# Tuning an antibody Fv against a Sphingomonas LexA family transcriptional regulator

The target is a LexA family transcriptional regulator from Sphingomonas: MPGFIFDRELVRSRMQEKGVNRSDLAKGVGLPHASAVSKIFNGERAVKVDEAARIYDFLDLRQVEGTGVRSIPIIGLAAAGNWRDAIAMPLGQMVIPDHLTGDRAFAIEVKGDSMNLLIDDGGWVAIDPEDQVLKAGKCYLIQNDEFGVTVKRYMSKPARFEPVSDNPEHKAFEVTDVRYHILGRVVWKGEPL

The starting Fv, with heavy chain (HC) and light chain (LC) each numbered sequentially: VH: QVQLQQSGAELVKPGASVKISCKASGVTSTGYYLNWVKQRPGKGLEWIGQINPYDGAANYNGKFKGKATLTADKSSSTAYMQLSSLSSEDSAVYFCARYTAVPFPSAMEYWGQGTSVTVSS VL: DIQMTQTTSSLSASLGDRVTISCRASQDVKDYLNWYQQKPDGTVKLLIYYADELASGVPSRFSGSGSGTDYSLTISNLEQEDIATYFCQQDWSYPTTFGGGTKLEIK

Structure prediction before any mutation:
Amino acid sequence: MPGFIFDRELVRSRMQEKGVNRSDLAKGVGLPHASAVSKIFNGERAVKVDEAARIYDFLDLRQVEGTGVRSIPIIGLAAAGNWRDAIAMPLGQMVIPDHLTGDRAFAIEVKGDSMNLLIDDGGWVAIDPEDQVLKAGKCYLIQNDEFGVTVKRYMSKPARFEPVSDNPEHKAFEVTDVRYHILGRVVWKGEPL
Amino acid sequence: QVQLQQSGAELVKPGASVKISCKASGVTSTGYYLNWVKQRPGKGLEWIGQINPYDGAANYNGKFKGKATLTADKSSSTAYMQLSSLSSEDSAVYFCARYTAVPFPSAMEYWGQGTSVTVSS
Amino acid sequence: DIQMTQTTSSLSASLGDRVTISCRASQDVKDYLNWYQQKPDGTVKLLIYYADELASGVPSRFSGSGSGTDYSLTISNLEQEDIATYFCQQDWSYPTTFGGGTKLEIK
């Protein structure tokens, strides 16, 4: 649900700055009395969306929009090995949820069957290059001299990368056997149906 | 803070073996690889290999296969390097070094003080 | 193996100078290039990683640059404590390899 975010500390600080007490606020926004304001700040009463909007308007606060969407550049899989350069000349743009990643996310265009247990040819995956922490079960964009740029699933016990493809030509490897570099975590996917 | 404390200087005869240690202390995170680096005067730095101190898995520079053996004792947080069949070319300072937390970007952030090995007849 | 070359083995400069130390790789190392400082007492410290990222606690007068096969370490406003030998390292492929070092002296 796209939503208004009610920041109690911001509201309290703005009231102090403007010299607005709880009674003033209650009157200004149509709450029955100052104790209703106190219960909102104490967490004893939920604030309704329309009440939160009236409070922000009364205090001249800008509403912080909830989660939305944003556009990220699409690049080719092989080009992702140098993604900082490649995003300057993108193949296109992809829309993702705004809160999903940090600022430097990019998408890669899926070609072939290297990820067909995750996504089919013709789709895209979004990469957060700032998410480098290996967690079992998560997928990562990785590279090295031997296999180039690819997506694999990290697993523990033993620490290894597994293919996300049913093509047996794509191999698993243990993290101690091969020098590899993480380009980021796969955080979103999309495909035309 | 992570600290790496290495064993003291060694004076050894040609043909002998030596075992040097590297003990880790401070903030602990599992799965850190420990690396060994050789420095001869005038020859710069050479990577010998790395070991996972929790499972003992090791990877070696091919130039040091058969010369160096890496082991670890996780109960004491101590890694070891044994150098065998010592010759004058093995006279060097040997460092242990630990990477920044895996994964990215990683580099040898923590270094031991070095252990001098002198091979003389 | 990837060869790392620091053609300047020794360099002399004055306090307050701007100094640049070069490092060349025998092939593209994809910015997996680190710089280390070794003080005269033998202690080693990471300065720069991933070509241009400053390590924690390192003064901002140190900076890294370059890409592909050619990389540089720059020290601005040279200070007495910067007397050291500086090594580059590629960490793109095994074996990880180091340059021969550049010894920096003041005066």

All structures and binding effects here are computed predictions, not lab measurements.

## Round 1: LC Y32→Q, W92→I and S93→T

In simulations, this variant is predicted to bind less favorably than the starting design, which remains the current lead. It removes aromatic rings from CDR-L1 and CDR-L3, but neither design settles into a reliable pose, so contacts cannot explain the difference.

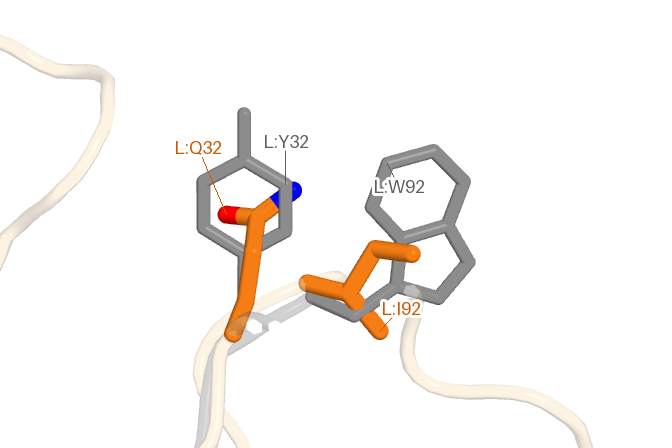
LC W92→I and Y32→Q, with the old binder overlaid on the new pose, old side chains gray and new ones orange; target residues, blue in these close-ups, are too distant to appear. Here and below, any dashes link polar atoms that lie close in one sampled model; the text counts only contacts that most of the models share.

## Round 2: HC A57→S, LC Y50→Q and D91→W

This combination is predicted to harm binding and is dropped. CDR-H2 gains a hydroxyl, CDR-L2 loses a ring and CDR-L3 trades a charge for bulk. The pose is again too uncertain to say which matters.

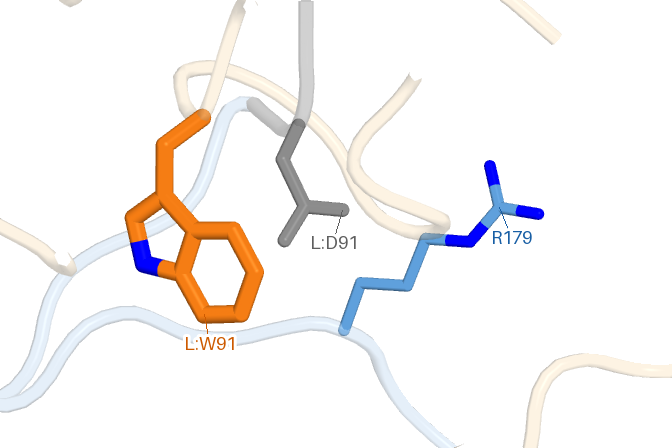
LC D91→W with target R179.

## Round 3: HC S106→Q

With this substitution, the target is expected to find the Fv a tighter partner, making it the current lead. The longer CDR-H3 side chain makes no consistent target contact, so the gain has no direct explanation. The complex does now have a pose we can read.

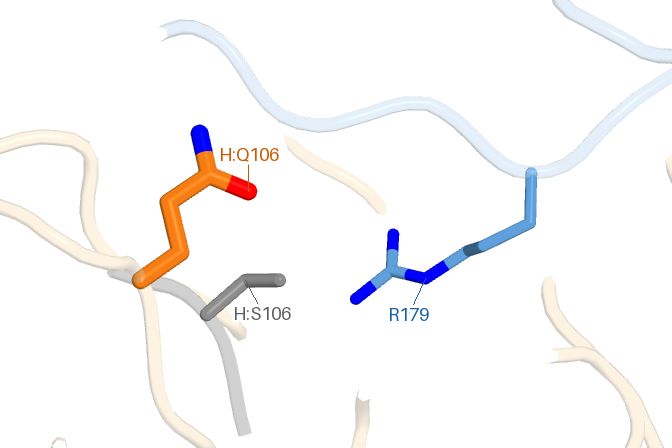
HC S106→Q with target R179.

## Round 4: HC Y99→P, F104→W and LC E53→Q

According to the structural model, these substitutions sharply decrease predicted binding, so the lead stands. In CDR-H3, Y99 grazes target R179, while F104 nestles against target W83, Q132, I182 and L183. In CDR-L2, E53 forms a salt bridge with target R84.

The variant has no dependable pose. Tryptophan may crowd the hydrophobic patch, proline may distort the loop, and neutral glutamine cannot keep the salt bridge.

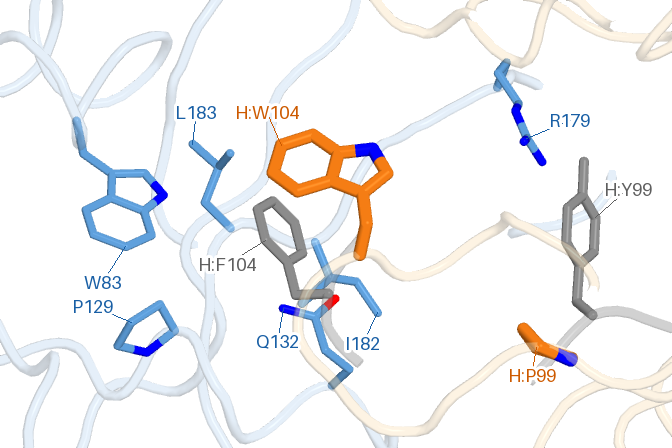
HC F104→W and Y99→P with target W83, P129, Q132, R179, I182 and L183.

## Round 5: HC A58→Q, A101→L and LC Y32→T

The simulated variant is expected to bind far less favorably than the current lead and is discarded. The HC alanines only brush target T176 and V133, respectively. LC Y32 does more, hydrogen bonding to target Q143 and packing against H181. Threonine probably lacks the reach for both jobs, though the enlarged HC side chains could also explain why the pose becomes uncertain.

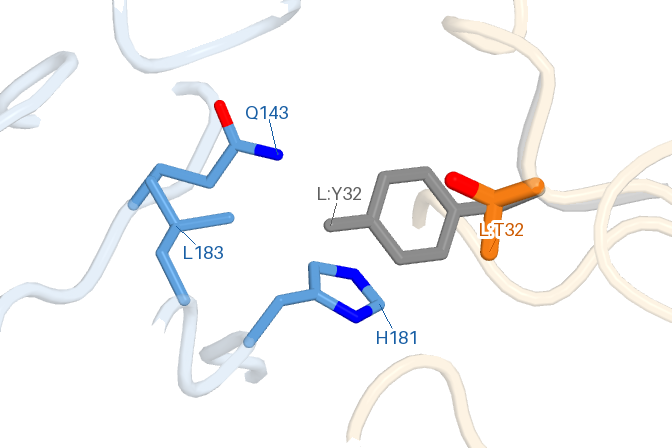
LC Y32→T overlaid on the earlier pose, with target Q143, H181 and L183.

## Round 6: HC Y32→R, LC D31→S and S93→E

The computed effect on binding is harmful, and the lead is unchanged. HC Y32 lightly touches target V133, LC D31 has no stable contact, and LC S93 skims target D145 and R179. The variant's placement is unclear, but arginine may suit valine poorly, and glutamate could repel D145.

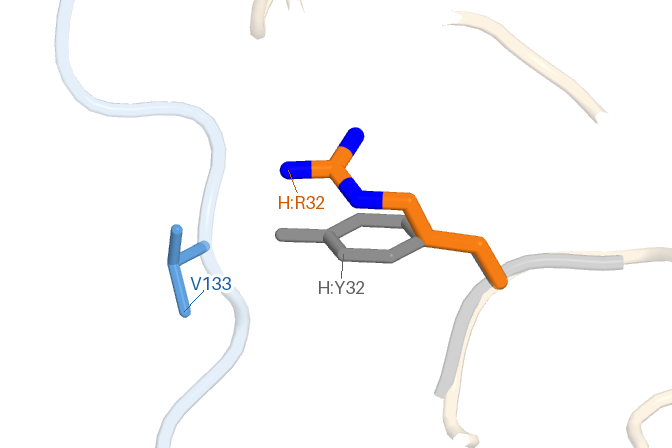
HC Y32→R overlaid on the earlier pose, with target V133.

## Round 7: HC A58→T, Y99→E and LC Y32→L

The target is predicted to find this variant a much looser partner, so it is set aside. The HC substitutions alter light contacts with target T176 and R179, and no reliable pose emerges. At LC 32, leucine can pack but cannot hydrogen bond to target Q143. Glutamine, threonine and leucine all fare poorly here, suggesting a need for tyrosine, although none is tested alone.

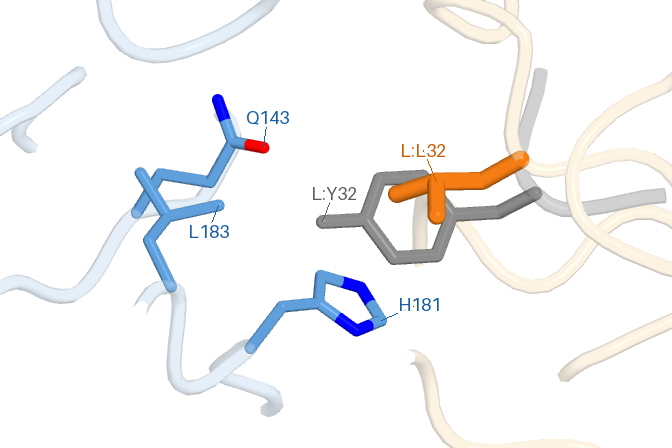
LC Y32→L with target Q143, H181 and L183.

## Round 8: HC T28→I, LC Y50→S and D91→S

These changes greatly decrease modelled binding and are not kept. HC T28 has no lasting contact, but LC Y50 lies against target R84. LC D91 forms a salt bridge with target R179 and backbone hydrogen bonds to R179 and H181. Serine offers neither ring nor charge, so weaker contact with both arginines may be why the pose dissolves.

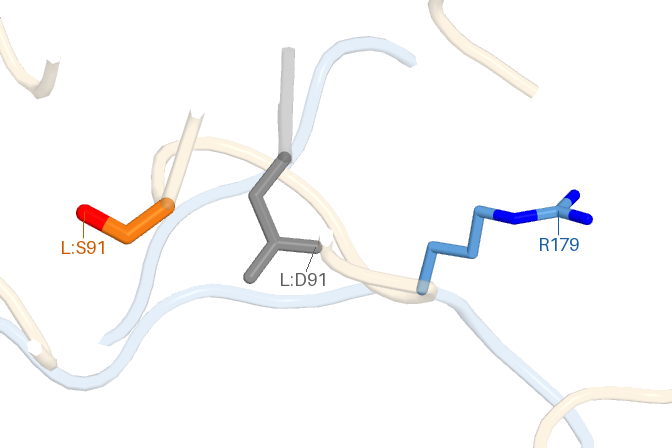
LC D91→S with target R179.

## Round 9: LC Y94→V

In simulations, this variant is predicted to bind far less favorably, leaving the lead in place. Y94, in CDR-L3, rests on V178 and R179 in a target loop, and with valine the pose is no longer trustworthy. This lone substitution shows that the position matters, probably because a short, branched side chain cannot cover the surface a ring does.

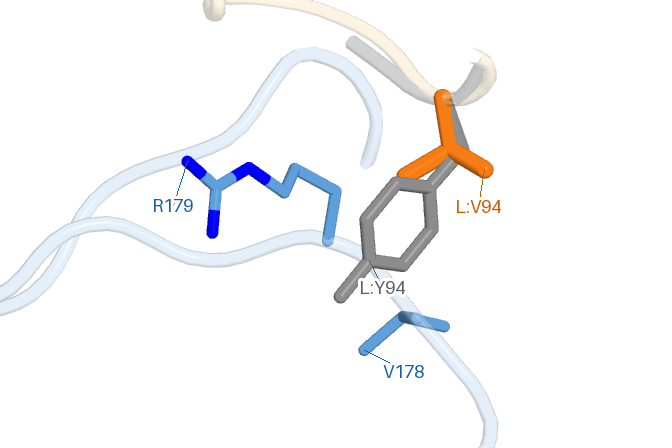
LC Y94→V overlaid on the earlier pose, with target V178 and R179.

## Round 10: HC Y33→E, LC S93→Y and Y94→F

Together these are predicted to be highly beneficial, and the variant becomes the current lead. LC F94 keeps the packing on target V178 and R179 and adds D177, suggesting that the ring matters more than the hydroxyl. LC Y93 packs on target D145, which serine only skimmed. HC 33 swaps faint contacts with target V175 and T176 for equally faint ones with L134 and Y180.

The pose also shifts. In CDR-H2, N52 now hydrogen bonds to the backbone of target L134, Y54 packs on target K135, and D55 hydrogen bonds to target Y154. HC F104 loses its packing on target Q132, while LC D91 and W92 lose backbone hydrogen bonds to target R179 and H181, respectively. No single substitution can claim the gain.

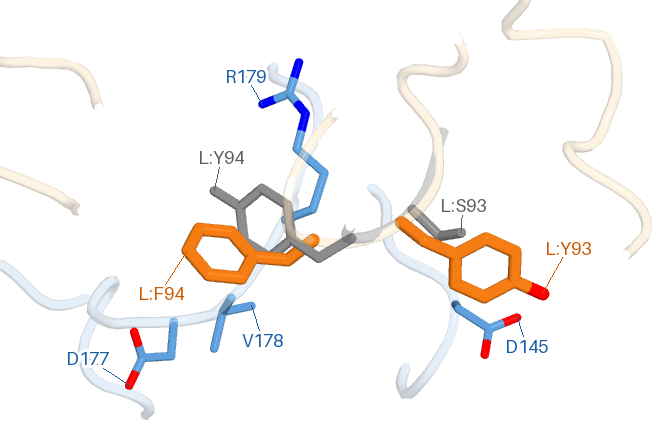
LC Y94→F and S93→Y with target D145, D177, V178 and R179.

## Round 11: HC D55→Q, Y99→M and LC Y49→F

The target is expected to find this a much looser partner, and the lead holds. HC D55 hydrogen bonds to target Y154 and sits against S156, a fit that longer glutamine may spoil. HC Y99 and LC framework Y49 only graze target R179 and R84, respectively.

The variant has no clear pose. Every combination replacing HC Y99 fares badly, so it might support CDR-H3 despite its slight contact.

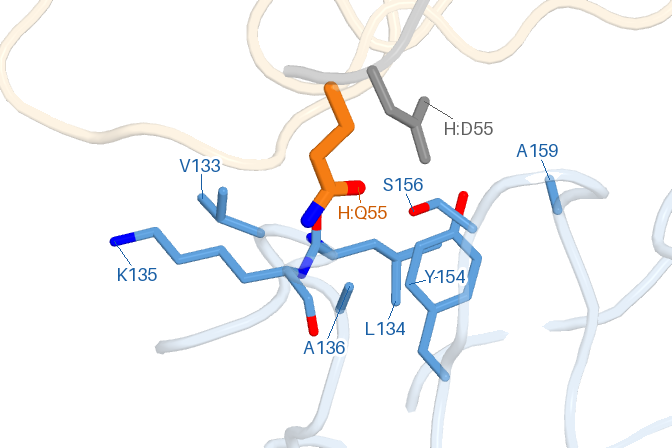
HC D55→Q overlaid on the earlier pose, with nearby target residues including K135, Y154 and S156.

## Round 12: HC G31→W, Y54→W and LC Y49→W

The model predicts that these substitutions decrease binding steeply, so they are dropped. HC G31 brushes target V133, HC Y54 packs on target K135, and LC Y49 just reaches target R84. Tryptophan may be too bulky at any of these sites, but the unresolved pose cannot tell us which.

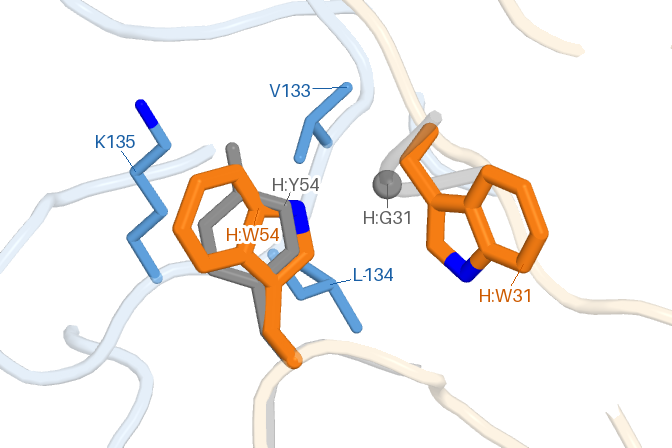
HC Y54→W and G31→W overlaid on the earlier pose, with target V133, L134 and K135.

## Round 13: HC Y54→D, A101→S and P105→Y

In simulations, this variant is predicted to bind more favorably, and it takes over as the current lead. HC D54 gives up the packing on target K135 without a steady replacement. HC 101 moves from grazing target P129 and Q132 to grazing E130 and Q132. HC Y105 lightly touches target W83, Q132 and I182, where proline had no consistent contact.

The likelier gain is next door in CDR-H3. V102 forms a backbone hydrogen bond to target Q132, P103 packs on target R104, and F104 pairs its backbone with that of target P129. Removing a proline may let the loop settle better, though that change is not isolated.

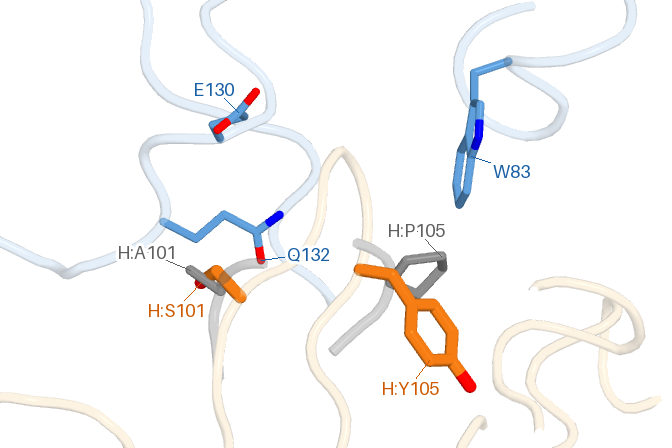
HC A101→S and P105→Y, with the old binder overlaid on the new pose beside target W83, E130 and Q132.

## Round 14: HC L34→M, V102→I and LC K30→N

These changes are computed to benefit binding and are kept. HC 34 has no steady target contact either way, HC I102 retains the backbone hydrogen bond to target Q132, and LC 30 loses a faint contact with target D145. Elsewhere, HC D55 gains a hydrogen bond to target S156, while HC K74 comes near the like-charged target K135. The contacts do not clearly explain the improvement.

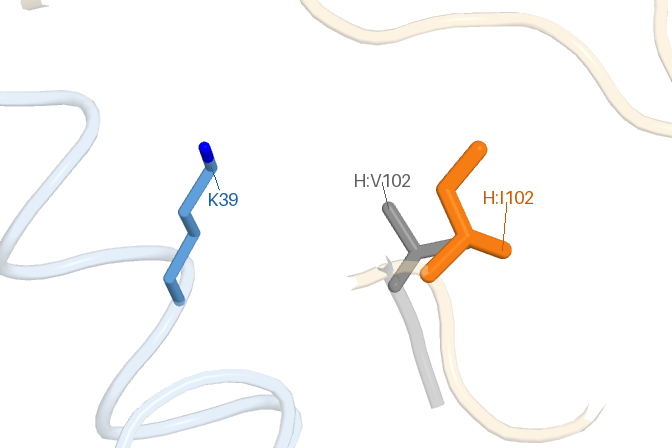
HC V102→I with target K39.

## The final design

The best design combines rounds 3, 10, 13 and 14, and is predicted to bind far better than the start, with a confidently modelled interface: VH: QVQLQQSGAELVKPGASVKISCKASGVTSTGYEMNWVKQRPGKGLEWIGQINPDDGAANYNGKFKGKATLTADKSSSTAYMQLSSLSSEDSAVYFCARYTSIPFYQAMEYWGQGTSVTVSS VL: DIQMTQTTSSLSASLGDRVTISCRASQDVNDYLNWYQQKPDGTVKLLIYYADELASGVPSRFSGSGSGTDYSLTISNLEQEDIATYFCQQDWYFPTTFGGGTKLEIK

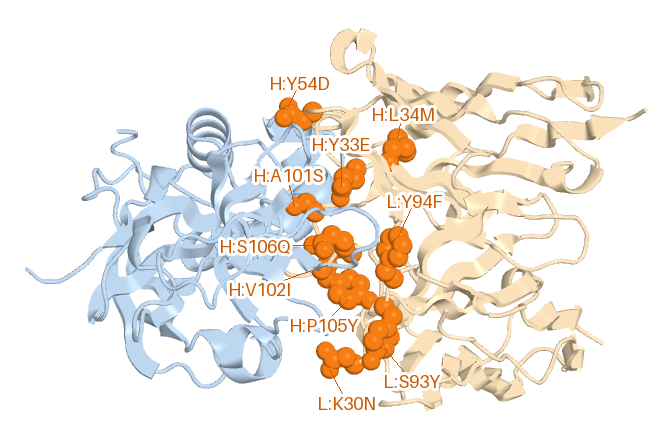
The final complex, with the target pale blue, the binder pale orange and side chains that differ from the start as orange spheres.

## What this target wants

The predictions favor aromatic rings at the core of the interface. HC F104 packs on target W83, F106 and P129, with HC Y105 and LC Y50 also against W83. LC Y32 and W92 meet target Q143 and H181, LC Y93 covers D145, and LC F94 lies along D177 to R179.

They also favor matched charges and well-placed polar groups. LC D52 and E53 pair with target R84, LC D91 with R179, HC K65 with D177 and, in the final model, HC D54 with K135. HC N52 and D55 hydrogen bond to target Y154, and HC N59 to the backbone around V175 to V178. HC Q106, at first without a steady partner, ends up hydrogen bonded to target Q132 and the I182 backbone, while the CDR-H3 backbone engages P129 and Q132.

The clearest thing to avoid is trading the ring at LC 94 for a small side chain like valine. With less certainty, since the changes come in combinations, the predictions disfavor replacing LC Y32 or HC Y99, neutralizing the acids facing the target's arginines, and adding tryptophan bulk around the interface.